Minibinder substitutions against a YceI family protein

The target was a YceI family protein from Saprospiraceae.

Target sequence: MIKLVSIVLLFAMALTKANGQGNIFSTQTGTISFISEAPLEIISATSKKMEGVIDATALSFAFAVGIRTFEGFNNGLQQQHFYENYLETDKYPTATYSGKIIEHVDLTKPGTYQVRAKGQLNIHGRSKERILKVELISTGSEIKVSATFLVPLVDHQIEVPRIVNQKIAQEISVAVHGTLTLAVKP

Starting binder sequence: MTEEERKKIVEKAKKLIKEKYGIDLEGVPTYSFIWPYNIDGEPYVVVAFIYWKDDEAYVKIVEFPLEE

The predicted pose of the binder on its target:
Amino acid sequence: MIKLVSIVLLFAMALTKANGQGNIFSTQTGTISFISEAPLEIISATSKKMEGVIDATALSFAFAVGIRTFEGFNNGLQQQHFYENYLETDKYPTATYSGKIIEHVDLTKPGTYQVRAKGQLNIHGRSKERILKVELISTGSEIKVSATFLVPLVDHQIEVPRIVNQKIAQEISVAVHGTLTLAVKP
Amino acid sequence: MTEEERKKIVEKAKKLIKEKYGIDLEGVPTYSFIWPYNIDGEPYVVVAFIYWKDDEAYVKIVEFPLEE
Repeated sequence: MIKLVSIVLLFAMALTKANGQGNIFSTQTGTISFISEAPLEIISATSKKMEGVIDATALSFAFAVGIRTFEGFNNGLQQQHFYENYLETDKYPTATYSGKIIEHVDLTKPGTYQVRAKGQLNIHGRSKERILKVELISTGSEIKVSATFLVPLVDHQIEVPRIVNQKIAQEISVAVHGTLTLAVKP
Repeated sequence: MTEEERKKIVEKAKKLIKEKYGIDLEGVPTYSFIWPYNIDGEPYVVVAFIYWKDDEAYVKIVEFPLEE
């Protein structure tokens, strides 16, 4: 009898914290993996340093990854060629993808959303508009993003010499996974 | 990129945000992403500013050419 008011207050305080809604979600530790499946060699690498932001009100986003954060190549020479010869990371250090979510969804409400992102994919200094199917799983305070898509090297003017064209695929399979959290004041 | 280069980029971005949106970020809590960017061989930078007013978060994105 006497403790009912105290229980309600504790429950209300917990609900207030759980319902502390924001509209800007970000990450610094998203994962991007790629696989080049060619007849003579399979090449894969992963970055765990994808950065990004989603504005859940505007349904806009921007993501970036430093090319030199990709690791897990077959050997150091392969990594050096990727950075220096194919992607030319001294000149083009970053890949980016930015744009809008096409569907009108409320990402601040828990749920699973199958959406299309429409945006500019810049790799190797060349931009191409891409519409990508994306899964977004929201808890209200976190958004888990996942997507898989193909990147044609020709779209980004990434040249593969004839001597190695059987070791590097002309289209690269890319997988993206990340957990974006409500931006917290520093 | 060096800390001095980062600071110069951040200060230019804040000036552009003030000019474009009328938002003065001096003394305002912010977090920034700084992404080198390139358009057909011309170097640019993209800066995404997350800023807080009255405990609400906002984002503004600006991009500009890197000048020597």

All structures and outcomes described here were computed from models of the binding interface, not measured.

The first step was Ile50Arg, in the binder's second strand, where the isoleucine lay against target Ile24 and Ala183. The predicted outcome was a large loss of binding, and the starting design remained the current lead. The variant could not be placed reliably on the target, probably because a long, charged side chain suited this nonpolar patch poorly.

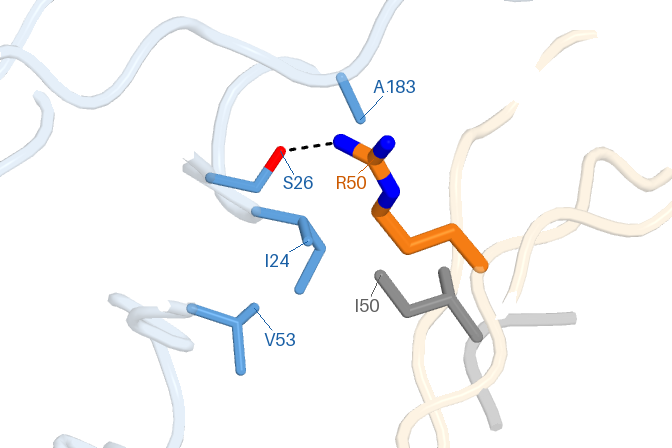
Ile50Arg near target Ile24, Ser26, Val53 and Ala183, with the old side chain gray, the new one orange and target residues blue. In every panel, a dashed line is a polar contact in that particular model; only those that persist from model to model count as bonds in the text.

Next came Tyr31Asp and Trp35Phe, both in the first strand. Tyr31 had hydrogen-bonded to target Gln28, while Trp35 had hydrogen-bonded to target Glu51 and covered Glu51, Gly52, Ala62, Phe63 and Ala64. With the pair introduced, modelled binding became much looser. No dependable binding mode emerged. Phenylalanine lacks tryptophan's ring NH and aspartate is much shorter than tyrosine, so either could have contributed.

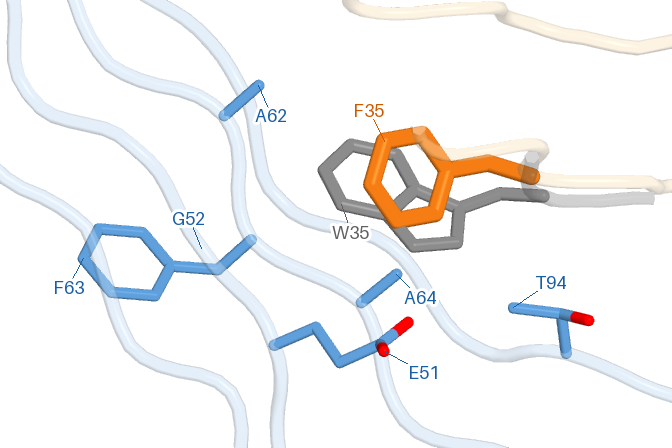
Trp35Phe, laid onto the earlier pose, near target Glu51, Gly52, Ala62, Phe63 and Ala64.

Pro36Tyr was then combined with Ile50Leu. The backbone of Pro36 had hydrogen-bonded to target Thr94, and Ile50 had touched target Ile24 and Ala183. Predicted affinity fell far below that of the current lead. The variant's position on the target was uncertain. Losing proline's backbone restraint or changing the branching at position 50 may have spoiled the fit.

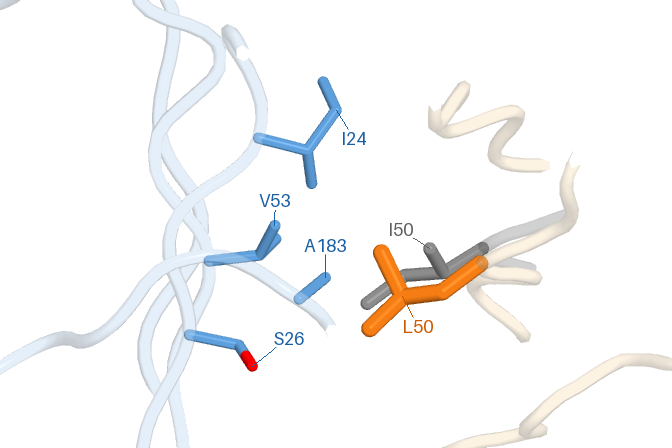
Ile50Leu, laid onto the earlier pose, near target Ile24, Val53 and Ala183.

The following step paired Phe33Thr with Pro36Gly. The first-strand Phe33 ring had rested on target Ser26, Gln28 and Glu51, and Pro36 had supplied the backbone bond to target Thr94. The computed result was a severe loss of binding. The model found no convincing arrangement, plausibly because the strand had lost both a broad contact surface and some rigidity.

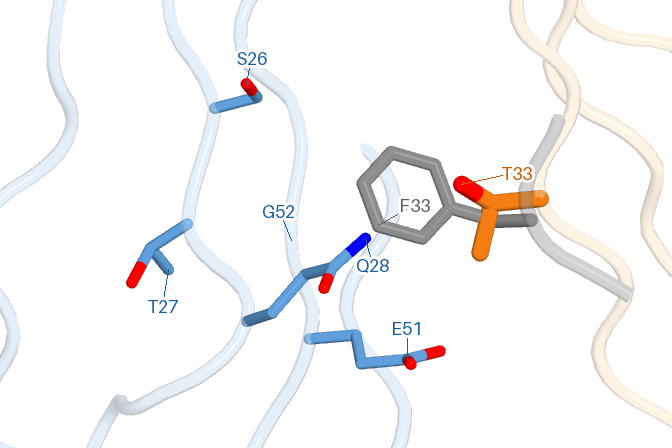
Phe33Thr near target Ser26, Gln28 and Glu51.

Phe33Ser and Pro36Gln replaced the same ring and the same Thr94-bonded proline. Introducing them gave much looser predicted binding. The binder sat differently, with Ser33 touching and hydrogen-bonding to target Glu51 and Gln36 making no lasting contact. The new polar bond apparently did not make up for what was removed.

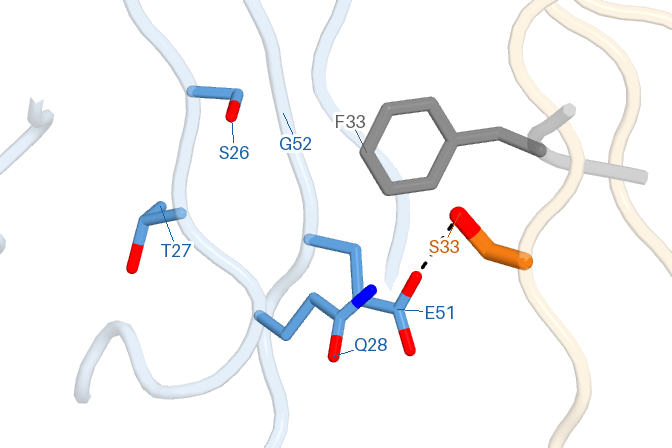
Phe33Ser near target Ser26, Gln28 and Glu51.

Pro29Ser and Tyr37Phe came next. Pro29, in a loop, had touched target Lys185, and Tyr37, in the first strand, had lain against target Asn122. Predicted affinity increased, and the variant became the current lead. Both new residues kept their predecessors' partners, so the contacts did not explain the gain. The tyrosine hydroxyl seemed dispensable, but neither substitution could be credited alone.

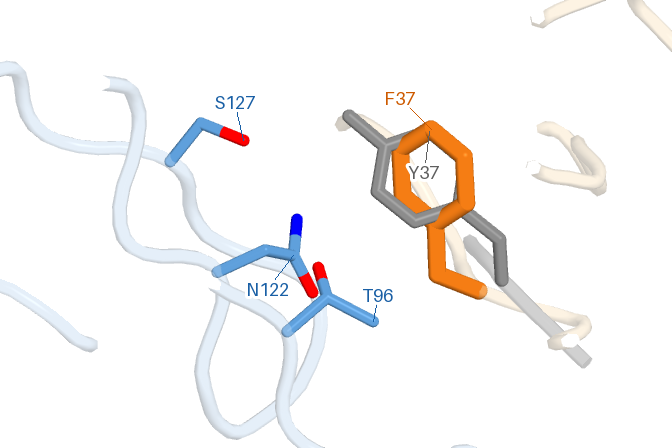
Tyr37Phe near target Thr96, Asn122 and Ser127.

On this new background, Phe37Lys was paired with Asn38Glu. Phe37 had touched target Asn122. Asn38 had leaned on target Tyr92, hydrogen-bonded to the backbone of target Lys91 and used its own backbone to bond to Asn122. The predicted outcome was a large loss of binding. Lys37 still reached Asn122, and Glu38 touched Lys91 and bonded to Tyr92, but both former hydrogen bonds disappeared. So did the backbone pairing of binder Asp40 with target Gly125, and the contacts of binder Trp35 and Ile61 with target Gly52 and Ala62, respectively. The two charged residues may have unseated this stretch of strand.

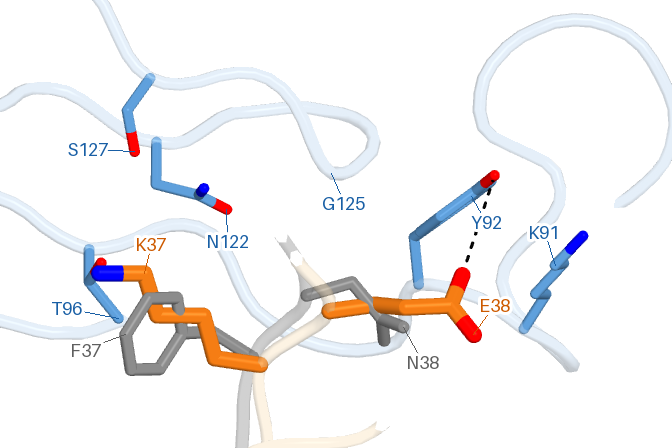
Phe37Lys and Asn38Glu near target Lys91, Tyr92, Asn122 and Gly125.

Phe33His, made alone, changed the ring that lay across target Ser26, Gln28 and Glu51. The model showed far looser binding. It could not settle on a placement, suggesting that a smaller, more polar aromatic ring could not stand in for phenylalanine.

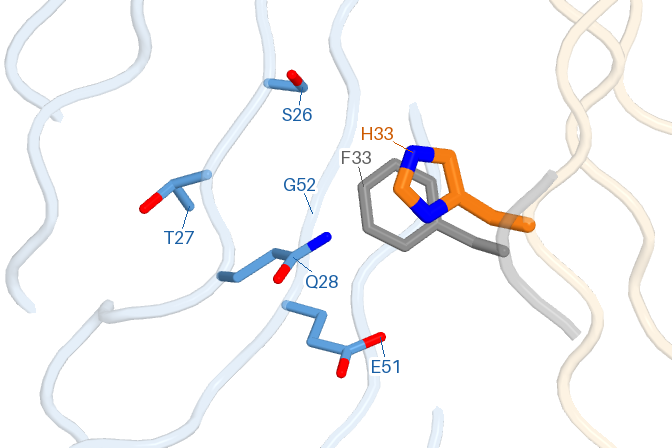
Phe33His near target Ser26, Gln28 and Glu51.

The next step combined Asp40Glu and Ile50Val. Asp40, in a loop, had paired backbones with target Gly125 and formed a salt bridge with target Arg126, while Ile50 had spanned target Ile24 and Ala183. Computed affinity dropped sharply relative to the current lead. Glu40 kept the backbone bond but merely touched Arg126, and Val50 reached only Ile24. Binder Ser29 also lost target Lys185, and binder Phe33 lost target Gln28. Each substitution changed a side chain by just one carbon, suggesting that exact reach mattered at one or both sites.

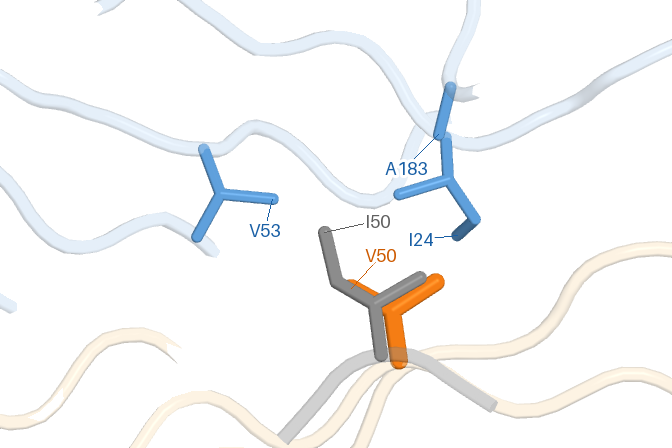
Ile50Val near target Ile24, Val53 and Ala183.

Glu56Pro altered a third-strand residue that had only grazed target Gln21. The expected outcome was a large loss of binding. Pro56 brushed target Gln21 and Gly22, a change too small to explain the result. Proline lacks a backbone NH and may have distorted the binder's own strand.

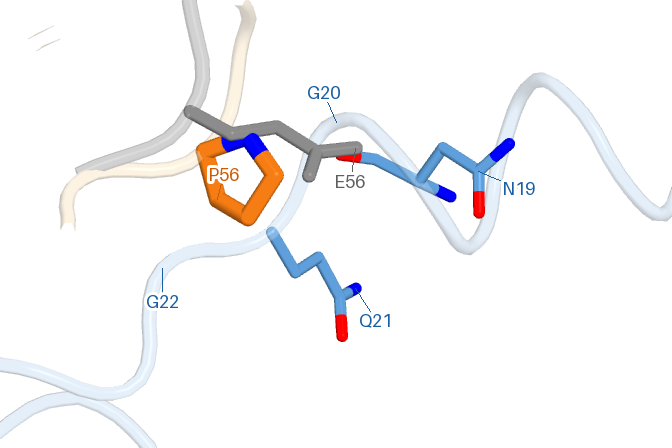
Glu56Pro near target Gly20, Gln21 and Gly22.

Tyr31Arg was then tried with Phe49Ile. Tyr31 had hydrogen-bonded to target Gln28, whereas Phe49, in the second strand, had no consistent target contact. Together they gave tighter predicted binding, and both were carried into the current lead. Neither new residue held a stable contact. Elsewhere, binder Glu63 gained a hydrogen bond to target Ser98, and binder Trp35 lost touch with target Phe63. The benefit may have been indirect, through a small adjustment of the binder's sheet, and could not be assigned to either substitution.

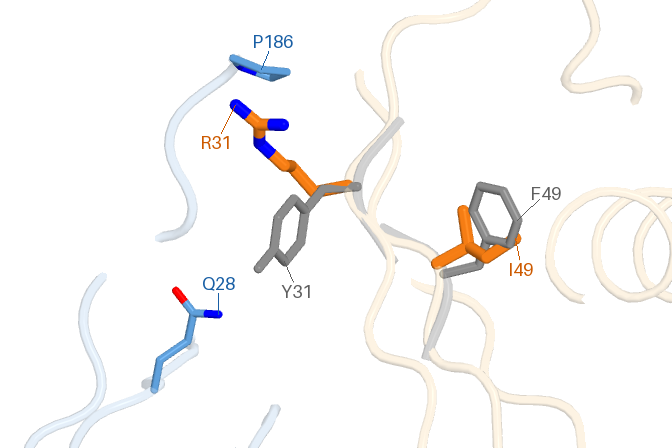
Tyr31Arg and Phe49Ile with target Gln28 and Pro186.

Phe33Asn again replaced the ring resting on target Ser26, Gln28 and Glu51. Predicted affinity was far lower than for the current lead. Asn33 only skimmed Gln28. As with the other replacements here, a smaller polar side chain seemed unable to cover the surface that phenylalanine had.

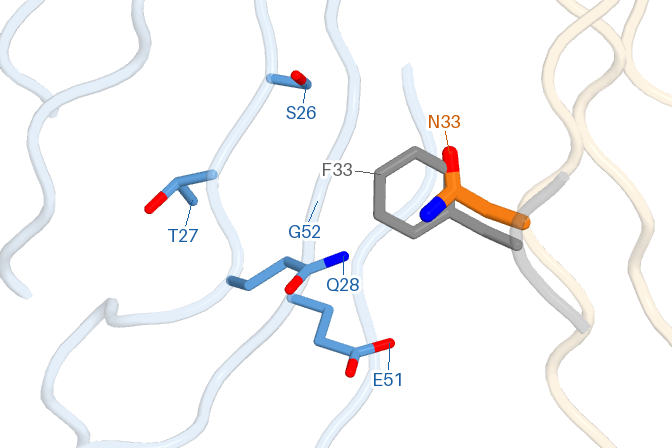
Phe33Asn near target Ser26, Gln28 and Glu51.

Glu56His and Glu63Ala both changed the third strand. Glu56 had been in faint contact with target Gly20, and Glu63 had hydrogen-bonded to target Ser98. The modelled outcome was a loss of binding. His56 lay against target Gly20 and Gln21 and bonded to their backbones, and binder Pro36 picked up target Pro93. However, Ala63 made no regular contact, binder Trp35 left target Gly52, and binder Asp40 lost its bonds to target Gly125 and Arg126. Those losses probably outweighed the additions.

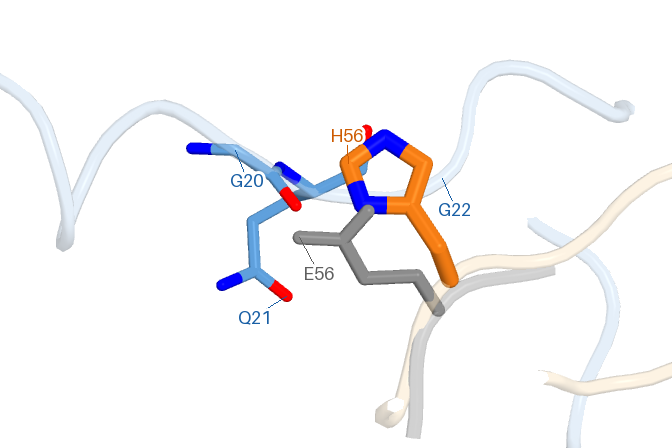
Glu56His near target Gly20, Gln21 and Gly22.

Asp54Pro and Ala57Ile followed. Asp54 sat in a loop without a persistent target partner, and Ala57, in the third strand, touched target Ile24. With both introduced, predicted binding was far looser. No trustworthy complex was obtained. Isoleucine may have crowded Ile24, or proline may have bent the loop unfavorably.

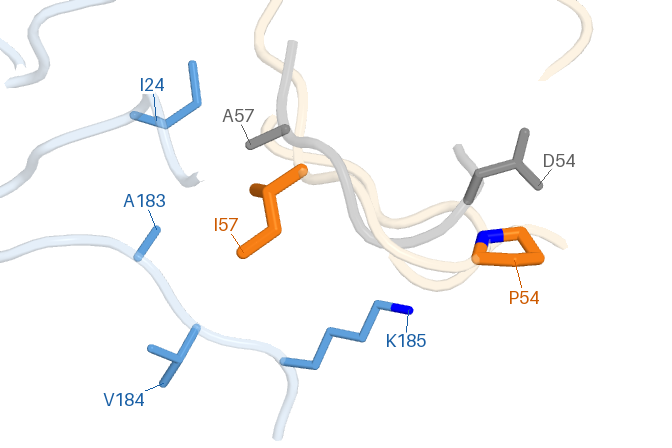
Asp54Pro and Ala57Ile with target Ile24, Ala183, Val184 and Lys185.

Arg31Tyr was combined with Val59Arg. Arg31 had no firm contact in that lead, while third-strand Val59 lay against target Ile24 and Asp55. Computed affinity decreased steeply relative to the current lead. The variant had no well-defined position on the target. Earlier leads had accommodated Tyr31, so the likelier cause was the bulk and charge of Arg59 beside Ile24, although it was not tested alone.

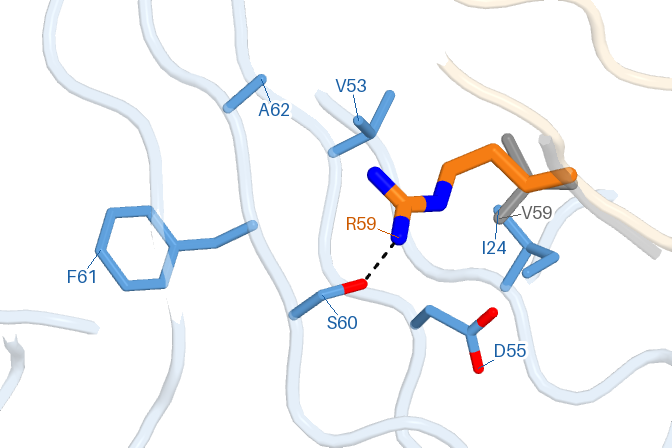
Val59Arg near target Ile24, Val53 and Asp55.

Val46Leu lengthened a second-strand residue that had made no sustained contact with the target. The predicted outcome was a gain in binding, and the variant became the current lead. Leu46 reached target Thr96 and Ser98, although binder Glu63 lost its bond to Ser98 and binder Trp35 lost contact with target Gly52. The longer nonpolar side chain probably filled space that valine had left open.

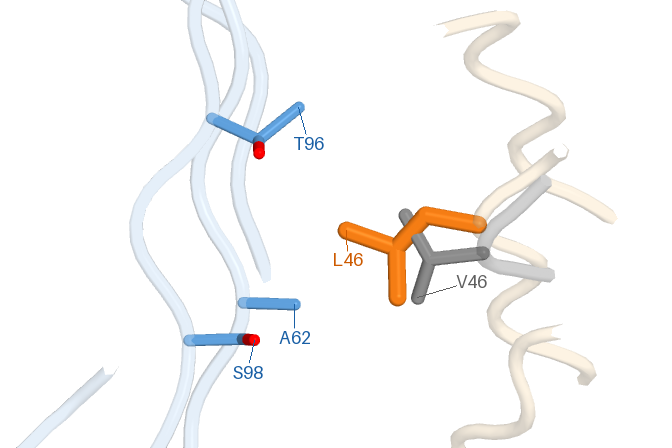
Val46Leu near target Ala62, Thr96 and Ser98.

Ala57Gln enlarged the small residue that touched target Ile24. Introducing it gave much looser modelled binding. Gln57 hydrogen-bonded to target Ser26 and touched Ala183, but the binder shifted. Its Ile39 gained target Ser127, while its Phe33 left target Ser26 and its Pro36 lost the bond to target Thr94. A hydrogen bond that binder Arg31 made to target Gln28 in the current lead also broke. The site seemed to lack room for a larger side chain, consistent with the Ile57 variant.

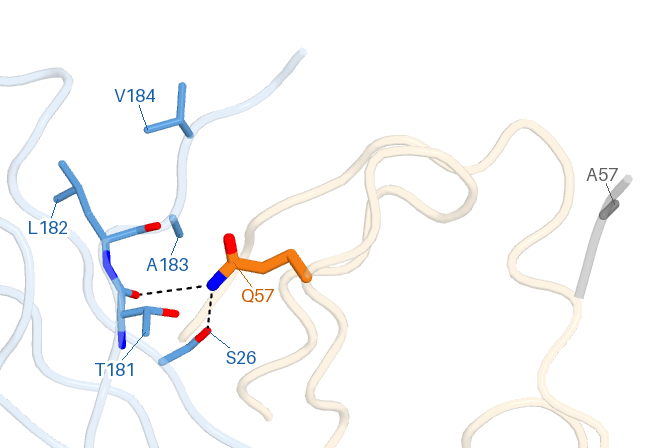
Ala57Gln, with the old binder laid onto the variant's pose, near target Ser26, Thr181 and Ala183.

The best design overall carried Pro29Ser, Tyr31Arg, Tyr37Phe, Val46Leu and Phe49Ile. It was predicted to bind far better than the starting design, with a confidently modelled interface.

Final binder sequence: MTEEERKKIVEKAKKLIKEKYGIDLEGVSTRSFIWPFNIDGEPYVLVAIIYWKDDEAYVKIVEFPLEE

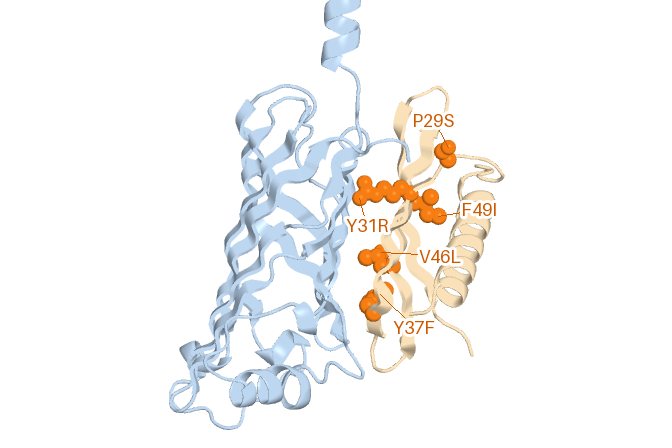
The final complex, with the target pale blue, the binder pale orange and side chains that differ from the start shown as orange spheres.

Overall, the predictions favored broad rings along the binder's first strand: Phe33 over target Ser26, Gln28 and Glu51, Trp35 bonded to target Glu51, and Phe37 against target Thr96 and Asn122. Binder Pro36, Asn38 and Asp40 added backbone hydrogen bonds to target Thr94, Asn122 and Gly125. Around target Ile24, the models preferred closely fitted nonpolar residues, namely binder Ile50, Ala57 and Val59, and they favored leucine at position 46 to reach target Thr96 and Ser98. Binder Trp52 covered target Ala183 through Pro186, and binder Asp55 formed a salt bridge with target Lys185, but neither was varied.

The predictions disfavored smaller or polar residues at binder position 33, arginine beside target Ile24, extra bulk at position 57 and proline at position 56. Variants that replaced Trp35, Pro36, Asn38 or Asp40 also fared badly, though always alongside another substitution. New hydrogen bonds did not improve predicted binding when they came at the cost of the established first-strand and loop contacts.